Fitting a nanobody to a pyrin domain protein

A proline, with a glycine just before it, sits in a helical stretch of a pyrin domain-containing protein from the fish Aldrovandia affinis. That patch is our target, and the sequence shown may be only one domain of the full protein. The binder is a nanobody. All the structures and binding outcomes here come from computation, not measurement.

Target sequence: MPTVRDELVNTLDELVRDEPDDFTWHLSQREMFKQERHIPRGRVHGKSHRDIVDVMVEFYGKRQAVKITLFILGRMNKNQLVQDKGPILHNLLSQEEEPMA

Starting nanobody: QVQLQESGGGLVQAGGSLRLSCAASGRTFSSFNYGWFRQAPGKEREFVATIRWDGGTAYYTDSVKGRFTISRDNAKNTVYLQMNSLKPDDTAVYYCAAWQYRTIDGYPHFDKIYWGQGTQVTVSS

Predicted starting complex, target first:
């Protein structure tokens, strides 16, 4: 069973050509997070998708990493990916936060 | 705000077929997406299939591609999962799910997934 981290990696793996660079550019923008800390571009630029996910989860936690990923994909017009992966990611989050009885 | 009721589960022999139904109550908004998840004994609930409420693209987990088909009947607010070529590994409680992403103040917003109570599918060898 994939973890939230695994499924975030699988989600980013759907990006092609220059889309991974577009994603990391969006991830490093201050305006997206207002007064919160932002991830410096140097920590994510040119990194593997696994490294990017690790940075996002370390920086924001799993729940916010999922929200931010889906938000950025929406801004990139990857709406089908958001619709397909959103419920999968949220189902995994709920199980990691509230273990099955 | 949405209520989901699954039906159509049961016992079937390997290689057989079943059709699951998920009725959404009259308080369901037409902008919801729907899907099926399943949970086998001792395992975590896993994704099976989704369909957008606008009649768009269906999406499937790899283990069911070519065997399962998700569909909907807009007149009845009902979602179906046609399961063909069933295998013992398909044995699980199947859950209907509904969700939507809405734009609030220019930002996409996800609230939560609404779940049905589940219907048991048992595939015997």

Numbering runs straight along each chain, with no antibody scheme applied. In the starting model, the nanobody's third binding loop, CDR3, places Trp99 and Ile113 against that proline, the target's Pro87. The same loop sets Phe110 against the target's His90, Tyr107 and Pro108 against its Phe71, and Tyr101 against its Leu70 and Val82. Each round makes substitutions in the working design, meaning the best nanobody so far, and is judged against it.

Does Trp99→Glu/Tyr107→Trp/Pro108→His make the nanobody stickier to the target? No, it is predicted to be far less sticky, and the model finds no reliable way to seat it. Trading the large ring beside the target's Pro87 for a charge looks costly, but both CDR3 residues touching the target's Phe71 change too, so the blame cannot be assigned.

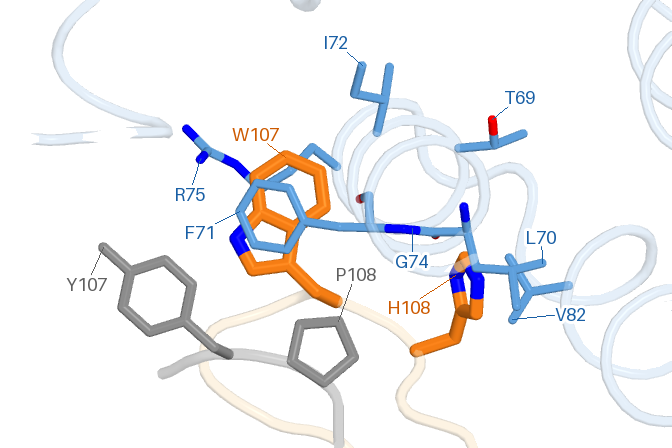
Tyr107→Trp/Pro108→His laid onto the earlier pose near target Phe71, Gly74 and Val82, with old side chains gray, new ones orange and target residues blue. Throughout, dashed lines are the polar contacts of just the one model drawn; only those that persist from model to model count as bonds in the text.

Does the Tyr101→Phe variant bind less well than the working design? No, it is predicted to bind about as well. Without its hydroxyl, this CDR3 ring keeps the target's Val82 and loses Leu70, while the nanobody's Phe110 picks up the target's Gly86. The hydroxyl seems dispensable here, and the working design stays as it is.

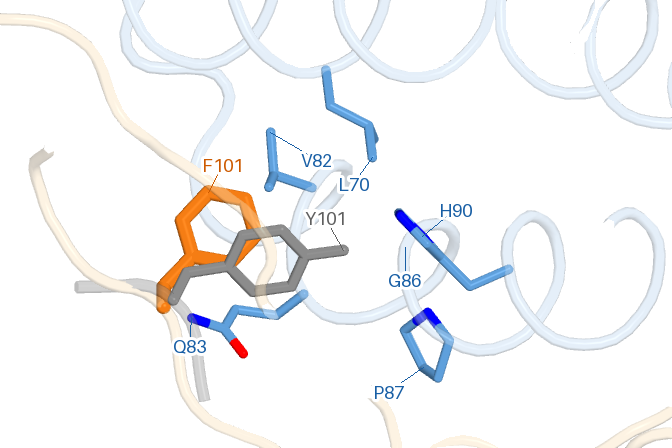
Tyr101→Phe with target Leu70, Val82 and Gln83.

With Arg52→Gln/Phe110→Ser/Ile113→Asp, is the result a stronger or weaker binder? Weaker, by prediction, and its placement is uncertain. Arg52, in CDR2, hydrogen bonds to the target's Gln80 in the working design, while the other two positions cover the target's His90 and Pro87. Putting small polar groups where greasy ones lie plausibly removes useful packing.

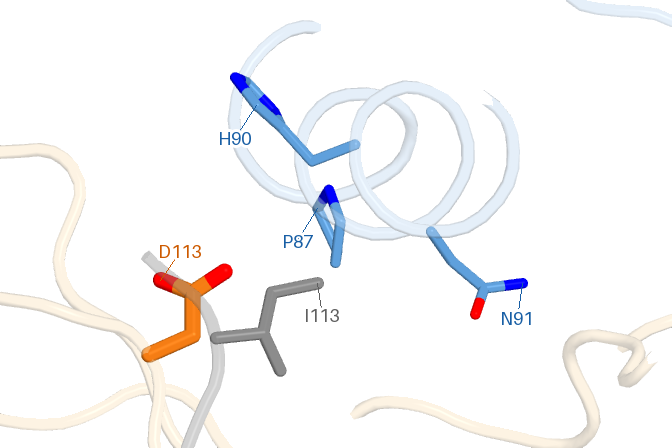
Ile113→Asp laid onto the earlier pose beside target Pro87, His90 and Asn91.

Can the Phe110→Leu variant out-bind the working design? Yes, the model says it can. Where phenylalanine meets only the target's His90, leucine lies across Gly86, Pro87 and His90 and adds a backbone hydrogen bond with His90. Glycine has no side chain, so it leaves a shallow hollow that a branched leucine may fit better than a flat ring. The nanobody's Asn33 loses its hydrogen bond to the target's Gln83, but Leu110 is carried forward.

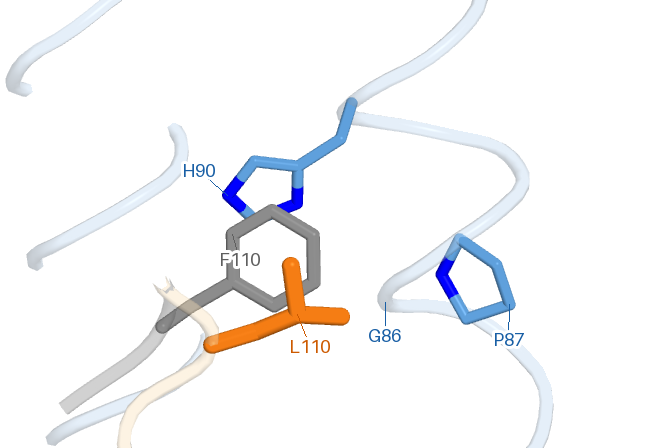
Phe110→Leu with target Gly86, Pro87 and His90.

How does Leu110→Asp compare with the working design in affinity? It is predicted to fall far short, with no dependable bound arrangement. This substitution stands alone, which makes it informative. Aspartate is branched like leucine but charged, and pressing a charge against the target's Gly86 and Pro87 would probably strip away its water with little in return.

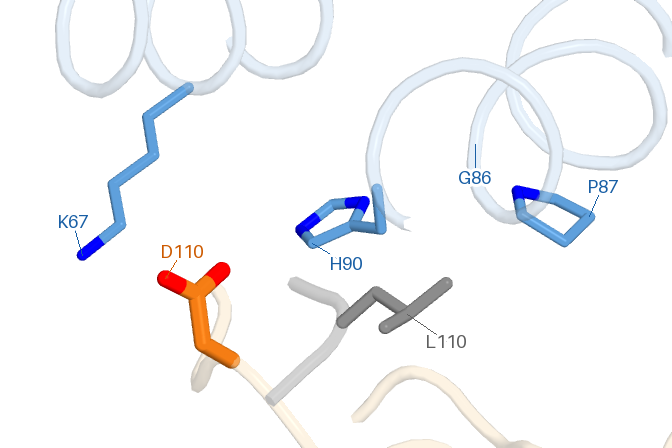
Leu110→Asp laid onto the earlier pose near target Gly86, Pro87 and His90.

Does Tyr59→His/Tyr107→Gly/Leu110→Asp make a stickier binder? No, it is computed to be much less sticky, and the complex cannot be placed with confidence. In the working design, Tyr59 of CDR2 rests on the target's Asp84, while Tyr107 now spans the target's Phe71, Gly74 and Arg75 and hydrogen bonds to that arginine. Asp110 is damaging enough by itself, so we learn little about the two tyrosines.

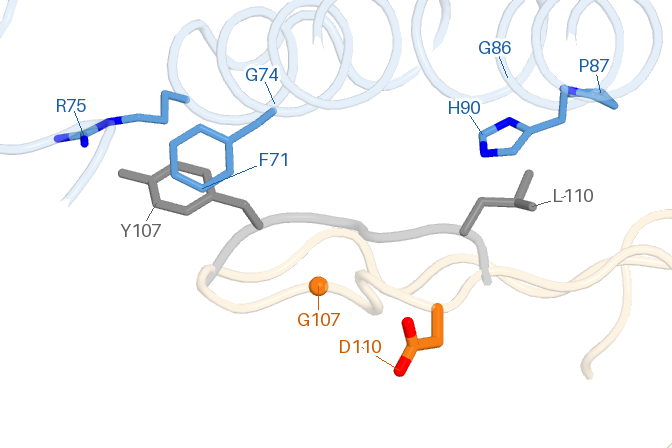
Leu110→Asp/Tyr107→Gly laid onto the earlier pose with target Phe71, Arg75, Pro87 and His90.

Does Tyr59→Lys/Leu110→Val/Ile113→Gln bind less well? Yes, far less well in the prediction, which settles on no convincing complex. Lysine might seem a natural partner for the target's Asp84, but it replaces a ring that rests there. Meanwhile, both side chains covering the target's Pro87 and His90 change, one becoming shorter and the other polar. Any of these could contribute.

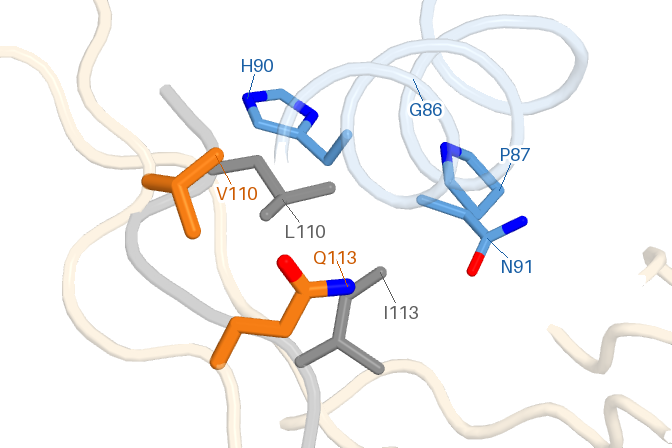
Leu110→Val/Ile113→Gln with target Gly86, Pro87 and His90.

Would Tyr101→Phe/Pro108→Leu/Asp111→Glu give a stronger or weaker binder? Stronger, as modelled, and all three substitutions join the working design. Position 108 moves from the target's Gly74 and Val82 to its Asn79 and Gln83. Phe101 stays against the target's Val82 and Gln83, giving up the tyrosine's hydrogen bond to the Val82 backbone, and the nanobody's Arg52 loses its bond to the target's Gln80. Position 111 makes no lasting contact either way. Leucine's longer reach is an appealing explanation, but nothing isolates it.

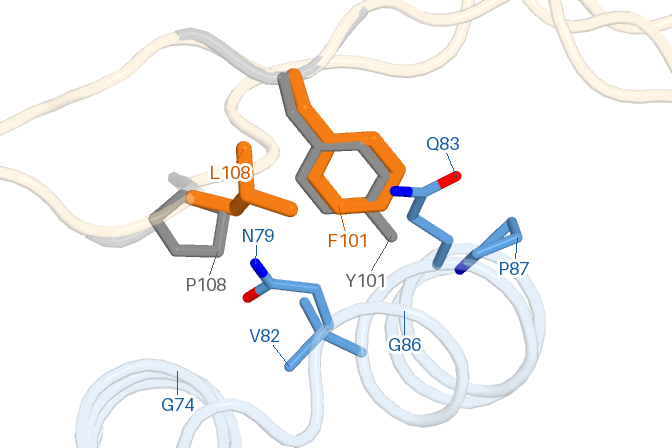
Tyr101→Phe/Pro108→Leu with target Gly74, Asn79, Val82 and Gln83.

Can Tyr34→Phe/Ala58→Thr/Ile113→Met out-bind the working design? No, the prediction is a tie, and nothing is kept. Positions 34 in CDR1 and 58 in CDR2 have no steady hold on the target before or after. Methionine at 113 keeps the target's Pro87 but not His90, and the nanobody's framework residue Glu44 slips off the target's Met1.

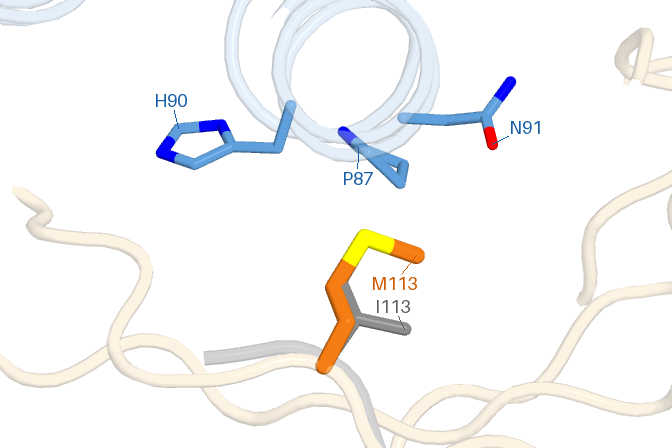
Ile113→Met with target Pro87, His90 and Asn91.

Where does Phe101→Val/Tyr107→Glu/Leu110→Thr stand in affinity? Its computed affinity is far below the working design's, and no trustworthy pose emerges. These CDR3 residues normally cover the target's Val82, Phe71 and Pro87 respectively. All become smaller and two become more polar. Glutamate could in principle pair with the target's Arg75, but nothing here suggests that this makes up for the lost surface.

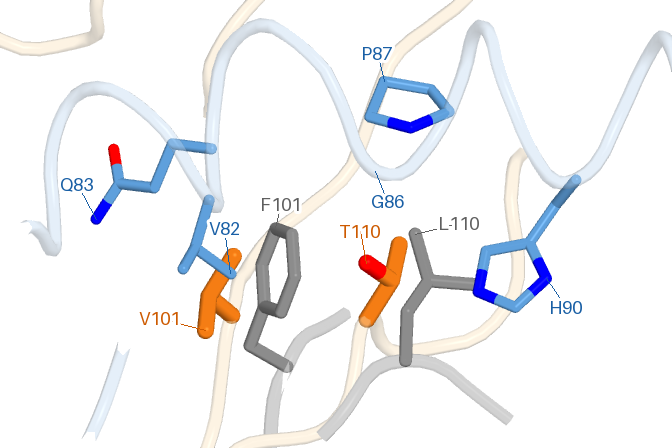
Leu110→Thr/Phe101→Val with target Val82, Gln83, Pro87 and His90.

Does Trp53→Ser/Ala58→Thr/Ile113→Met make the nanobody stickier? Yes, it is predicted to be stickier, and this becomes the working design. The contacts do not explain why. Neither CDR2 position touches the target steadily, and methionine covers the target's Pro87 and His90 just as isoleucine does. The nanobody's Glu44 even comes near a like charge, the target's Glu96. The earlier tie shares two of these substitutions, which hints at an indirect effect of Ser53, though that variant also carries Phe34.

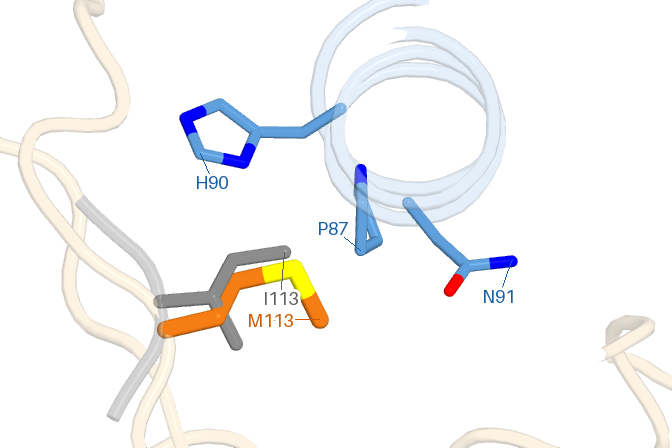
Ile113→Met with target Pro87, His90 and Asn91.

Does Phe101→Arg/Tyr107→Met/Leu108→Phe bind less well than this working design? Yes, it is expected to bind much less well. Arg101 only grazes the target's Gln83 and leaves Val82. Met107 keeps the target's Phe71 but lets go of Gly74 and Arg75, and Phe108 shifts from the target's Asn79 and Gln83 to Leu70 and Val82. Further away, the nanobody's Tyr59 loses a hydrogen bond to the target's Lys85, and its Trp115 comes off the target's Asn91. The binder appears to sit differently as a whole.

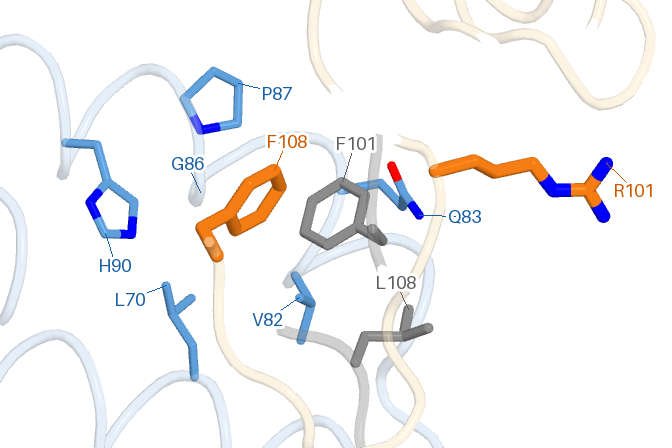
Leu108→Phe/Phe101→Arg near target Leu70, Val82 and Gln83, with the old binder laid onto the new pose.

Is the binder stronger or weaker after Trp99→Tyr/Leu108→His/Met113→Leu? The model calls it weaker. Tyr99 still meets the target's Pro87, and Leu113 keeps Pro87 and His90 while adding Asn91. His108, however, merely brushes the target's Asn79 and Val82, where leucine sits firmly against Asn79 and Gln83. The nanobody's Arg45 gains a hydrogen bond to the target's Ser94, but Tyr59 loses its own to Lys85. Looser packing at 108 is a reasonable suspect, though an unproven one.

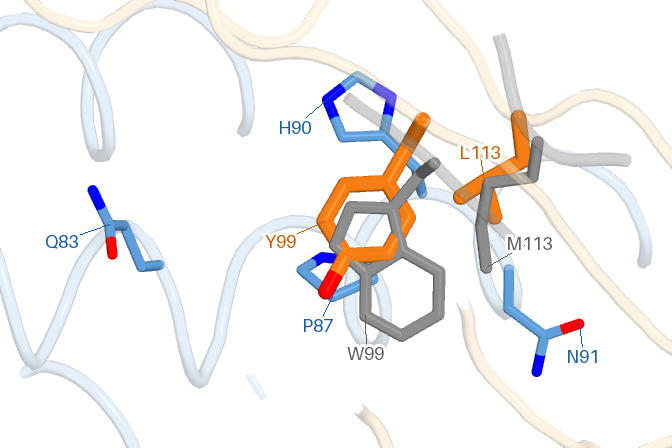
Met113→Leu/Trp99→Tyr with target Pro87, His90 and Asn91.

Can Arg52→Lys out-bind the working design? No, the two are predicted to be level, and arginine stays. By now this CDR2 residue lies against the target's Gln83 and forms a salt bridge with Asp84. Lysine does both as well, suggesting that either long, positively charged side chain can do the job.

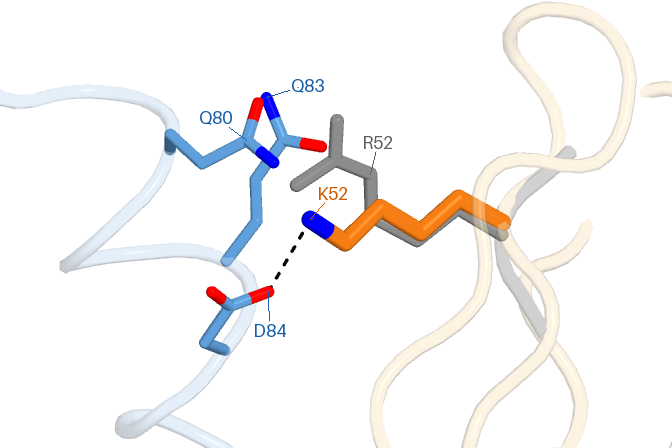
Arg52→Lys with target Gln80, Gln83 and Asp84.

How does the affinity of Tyr59→His/Phe101→Leu/Tyr107→Trp compare? It is predicted to fall short. His59 keeps the target's Asp84 but loses Ile88 and the hydrogen bond to Lys85. Trp107, despite its size, touches only the target's Phe71 and forfeits Gly74 and Arg75. Leu101 preserves the contacts of phenylalanine, but the nanobody's Leu108 lifts off the target's Asn79 and Gln83. The cost may be spread over several places.

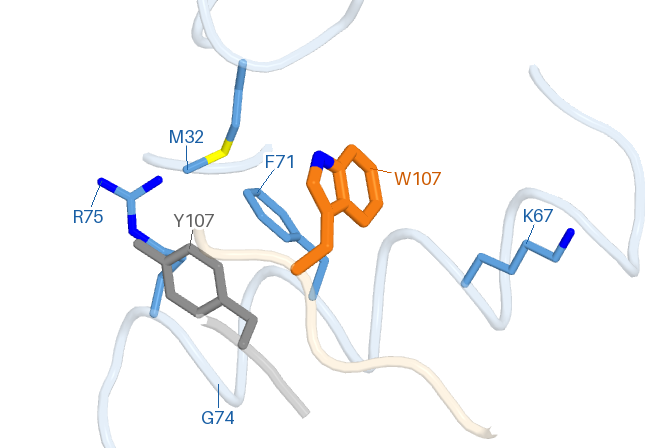
Tyr107→Trp with target Phe71, Gly74 and Arg75.

Does Asp54→Trp/Tyr107→Asn/Leu110→Ile make for a stickier nanobody? No, it is modelled as about equally sticky and is not adopted. Ile110 covers the target's Gly86, Pro87 and His90 as leucine does. Asn107 gives up the target's Gly74 and Arg75 but stays on Phe71 and hydrogen bonds to its backbone. In CDR2, Trp54 loses the aspartate's faint touch on the target's Gln83, and Arg52 swaps its salt bridge for a hydrogen bond to Gln83. The nanobody's Phe101 also leaves the target's Val82. In this combination, at least, position 107 does not need a ring.

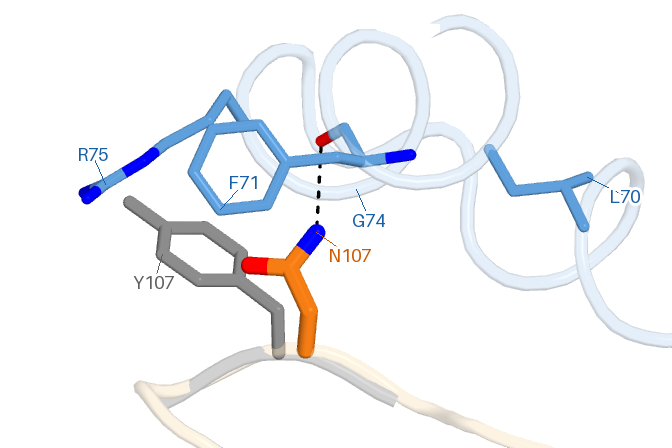
Tyr107→Asn with target Phe71, Gly74 and Arg75.

Does Met113→Ile, which restores the starting residue, bind less well? No, just as well by prediction, so methionine remains. Both side chains lie against the target's Pro87 and His90. That makes methionine an unlikely source of the gain from the round that brought it in.

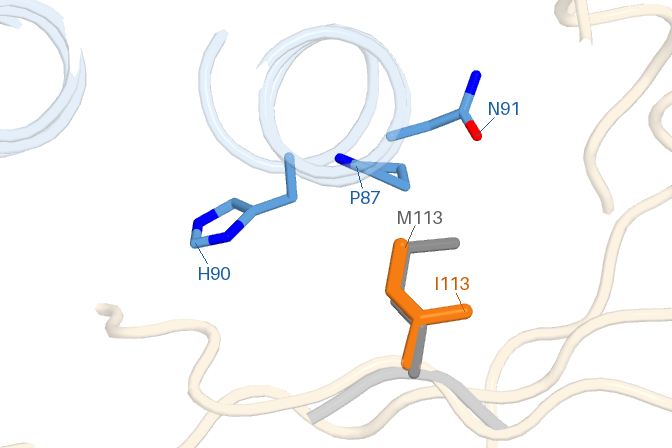
Met113→Ile with target Pro87, His90 and Asn91.

Would you expect Arg52→Tyr/Phe101→Gly/Leu110→Gln to be stronger or weaker? It is predicted to be far weaker, with no credible docking arrangement. It removes the charge that pairs with the target's Asp84, deletes the ring beside its Val82 and puts a polar amide over its Gly86 and Pro87. Each loss could matter, and this round cannot separate them.

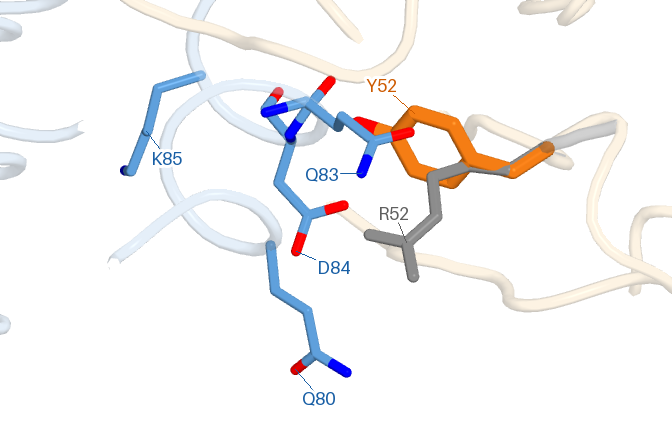
Arg52→Tyr laid onto the earlier pose with target Gln80, Gln83, Asp84 and Lys85.

Can Gly56→Arg/Phe101→Tyr/Leu110→Phe out-bind the working design? No, its predicted binding is weaker. Position 56 in CDR2 stays out of steady contact, and Tyr101 regains its hydrogen bond to the backbone of the target's Val82. Phe110 reaches the same target residues as leucine, while Tyr59 loses its bond to the target's Lys85. The result agrees with the earlier preference for leucine at 110, although these contacts alone do not account for it.

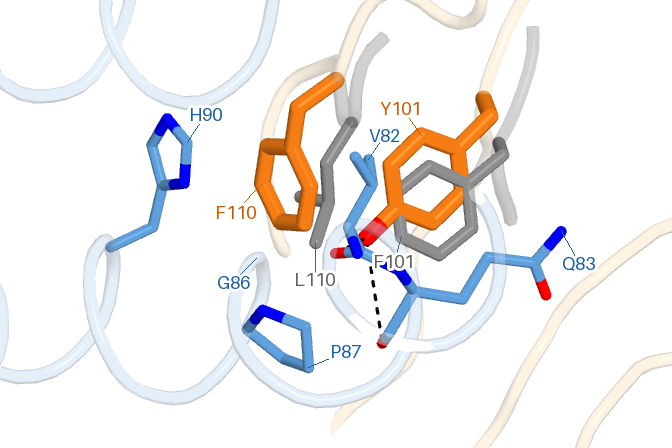
Phe101→Tyr/Leu110→Phe with target Val82, Gly86, Pro87 and His90.

The best design overall carries Trp53→Ser/Ala58→Thr/Tyr101→Phe/Pro108→Leu/Phe110→Leu/Asp111→Glu/Ile113→Met. It is predicted to bind far better than the starting nanobody, with moderate confidence in the modelled interface.

Final nanobody: QVQLQESGGGLVQAGGSLRLSCAASGRTFSSFNYGWFRQAPGKEREFVATIRSDGGTTYYTDSVKGRFTISRDNAKNTVYLQMNSLKPDDTAVYYCAAWQFRTIDGYLHLEKMYWGQGTQVTVSS

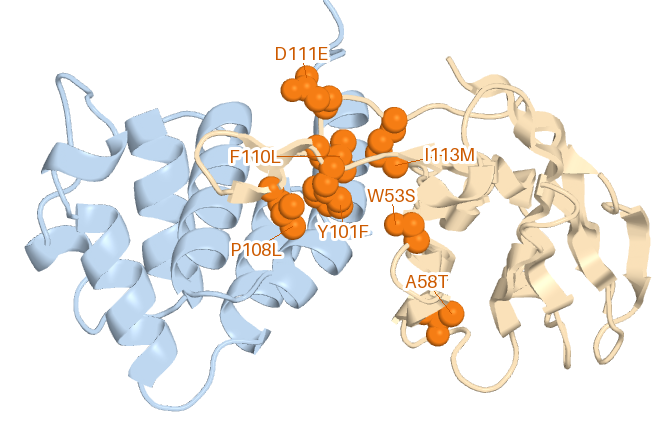
The whole final complex, with the target pale blue, the binder pale orange and side chains that differ from the start as orange spheres.

So what does this target want? Above all, the predictions favor nonpolar cover over its Gly86, Pro87 and His90. Nanobody position 110 gives the clearest evidence: leucine beats phenylalanine, isoleucine is tolerated in one combination, and aspartate alone is enough to lose the pose. Beside it, the favored designs have tryptophan at 99 and either methionine or isoleucine at 113.

Around that center, they favor an aromatic ring at 101 against the target's Val82 and Gln83, and leucine at 108 against its Asn79 and Gln83, though that leucine is never tested alone. Tyrosine at 107 spans the target's Phe71 to Arg75, with asparagine a possible alternative. Arginine or lysine at 52 pairs with the target's Asp84, and tyrosine at 59 reaches its Asp84, Lys85 and Ile88. The framework's Phe37, Arg45, Phe47 and Trp115 also hold the target around Ile88, Asn91 and Gln95, but go untested. What the predictions argue against is a charge at 110, and shrinking several of the CDR3 contact residues or making them polar at once.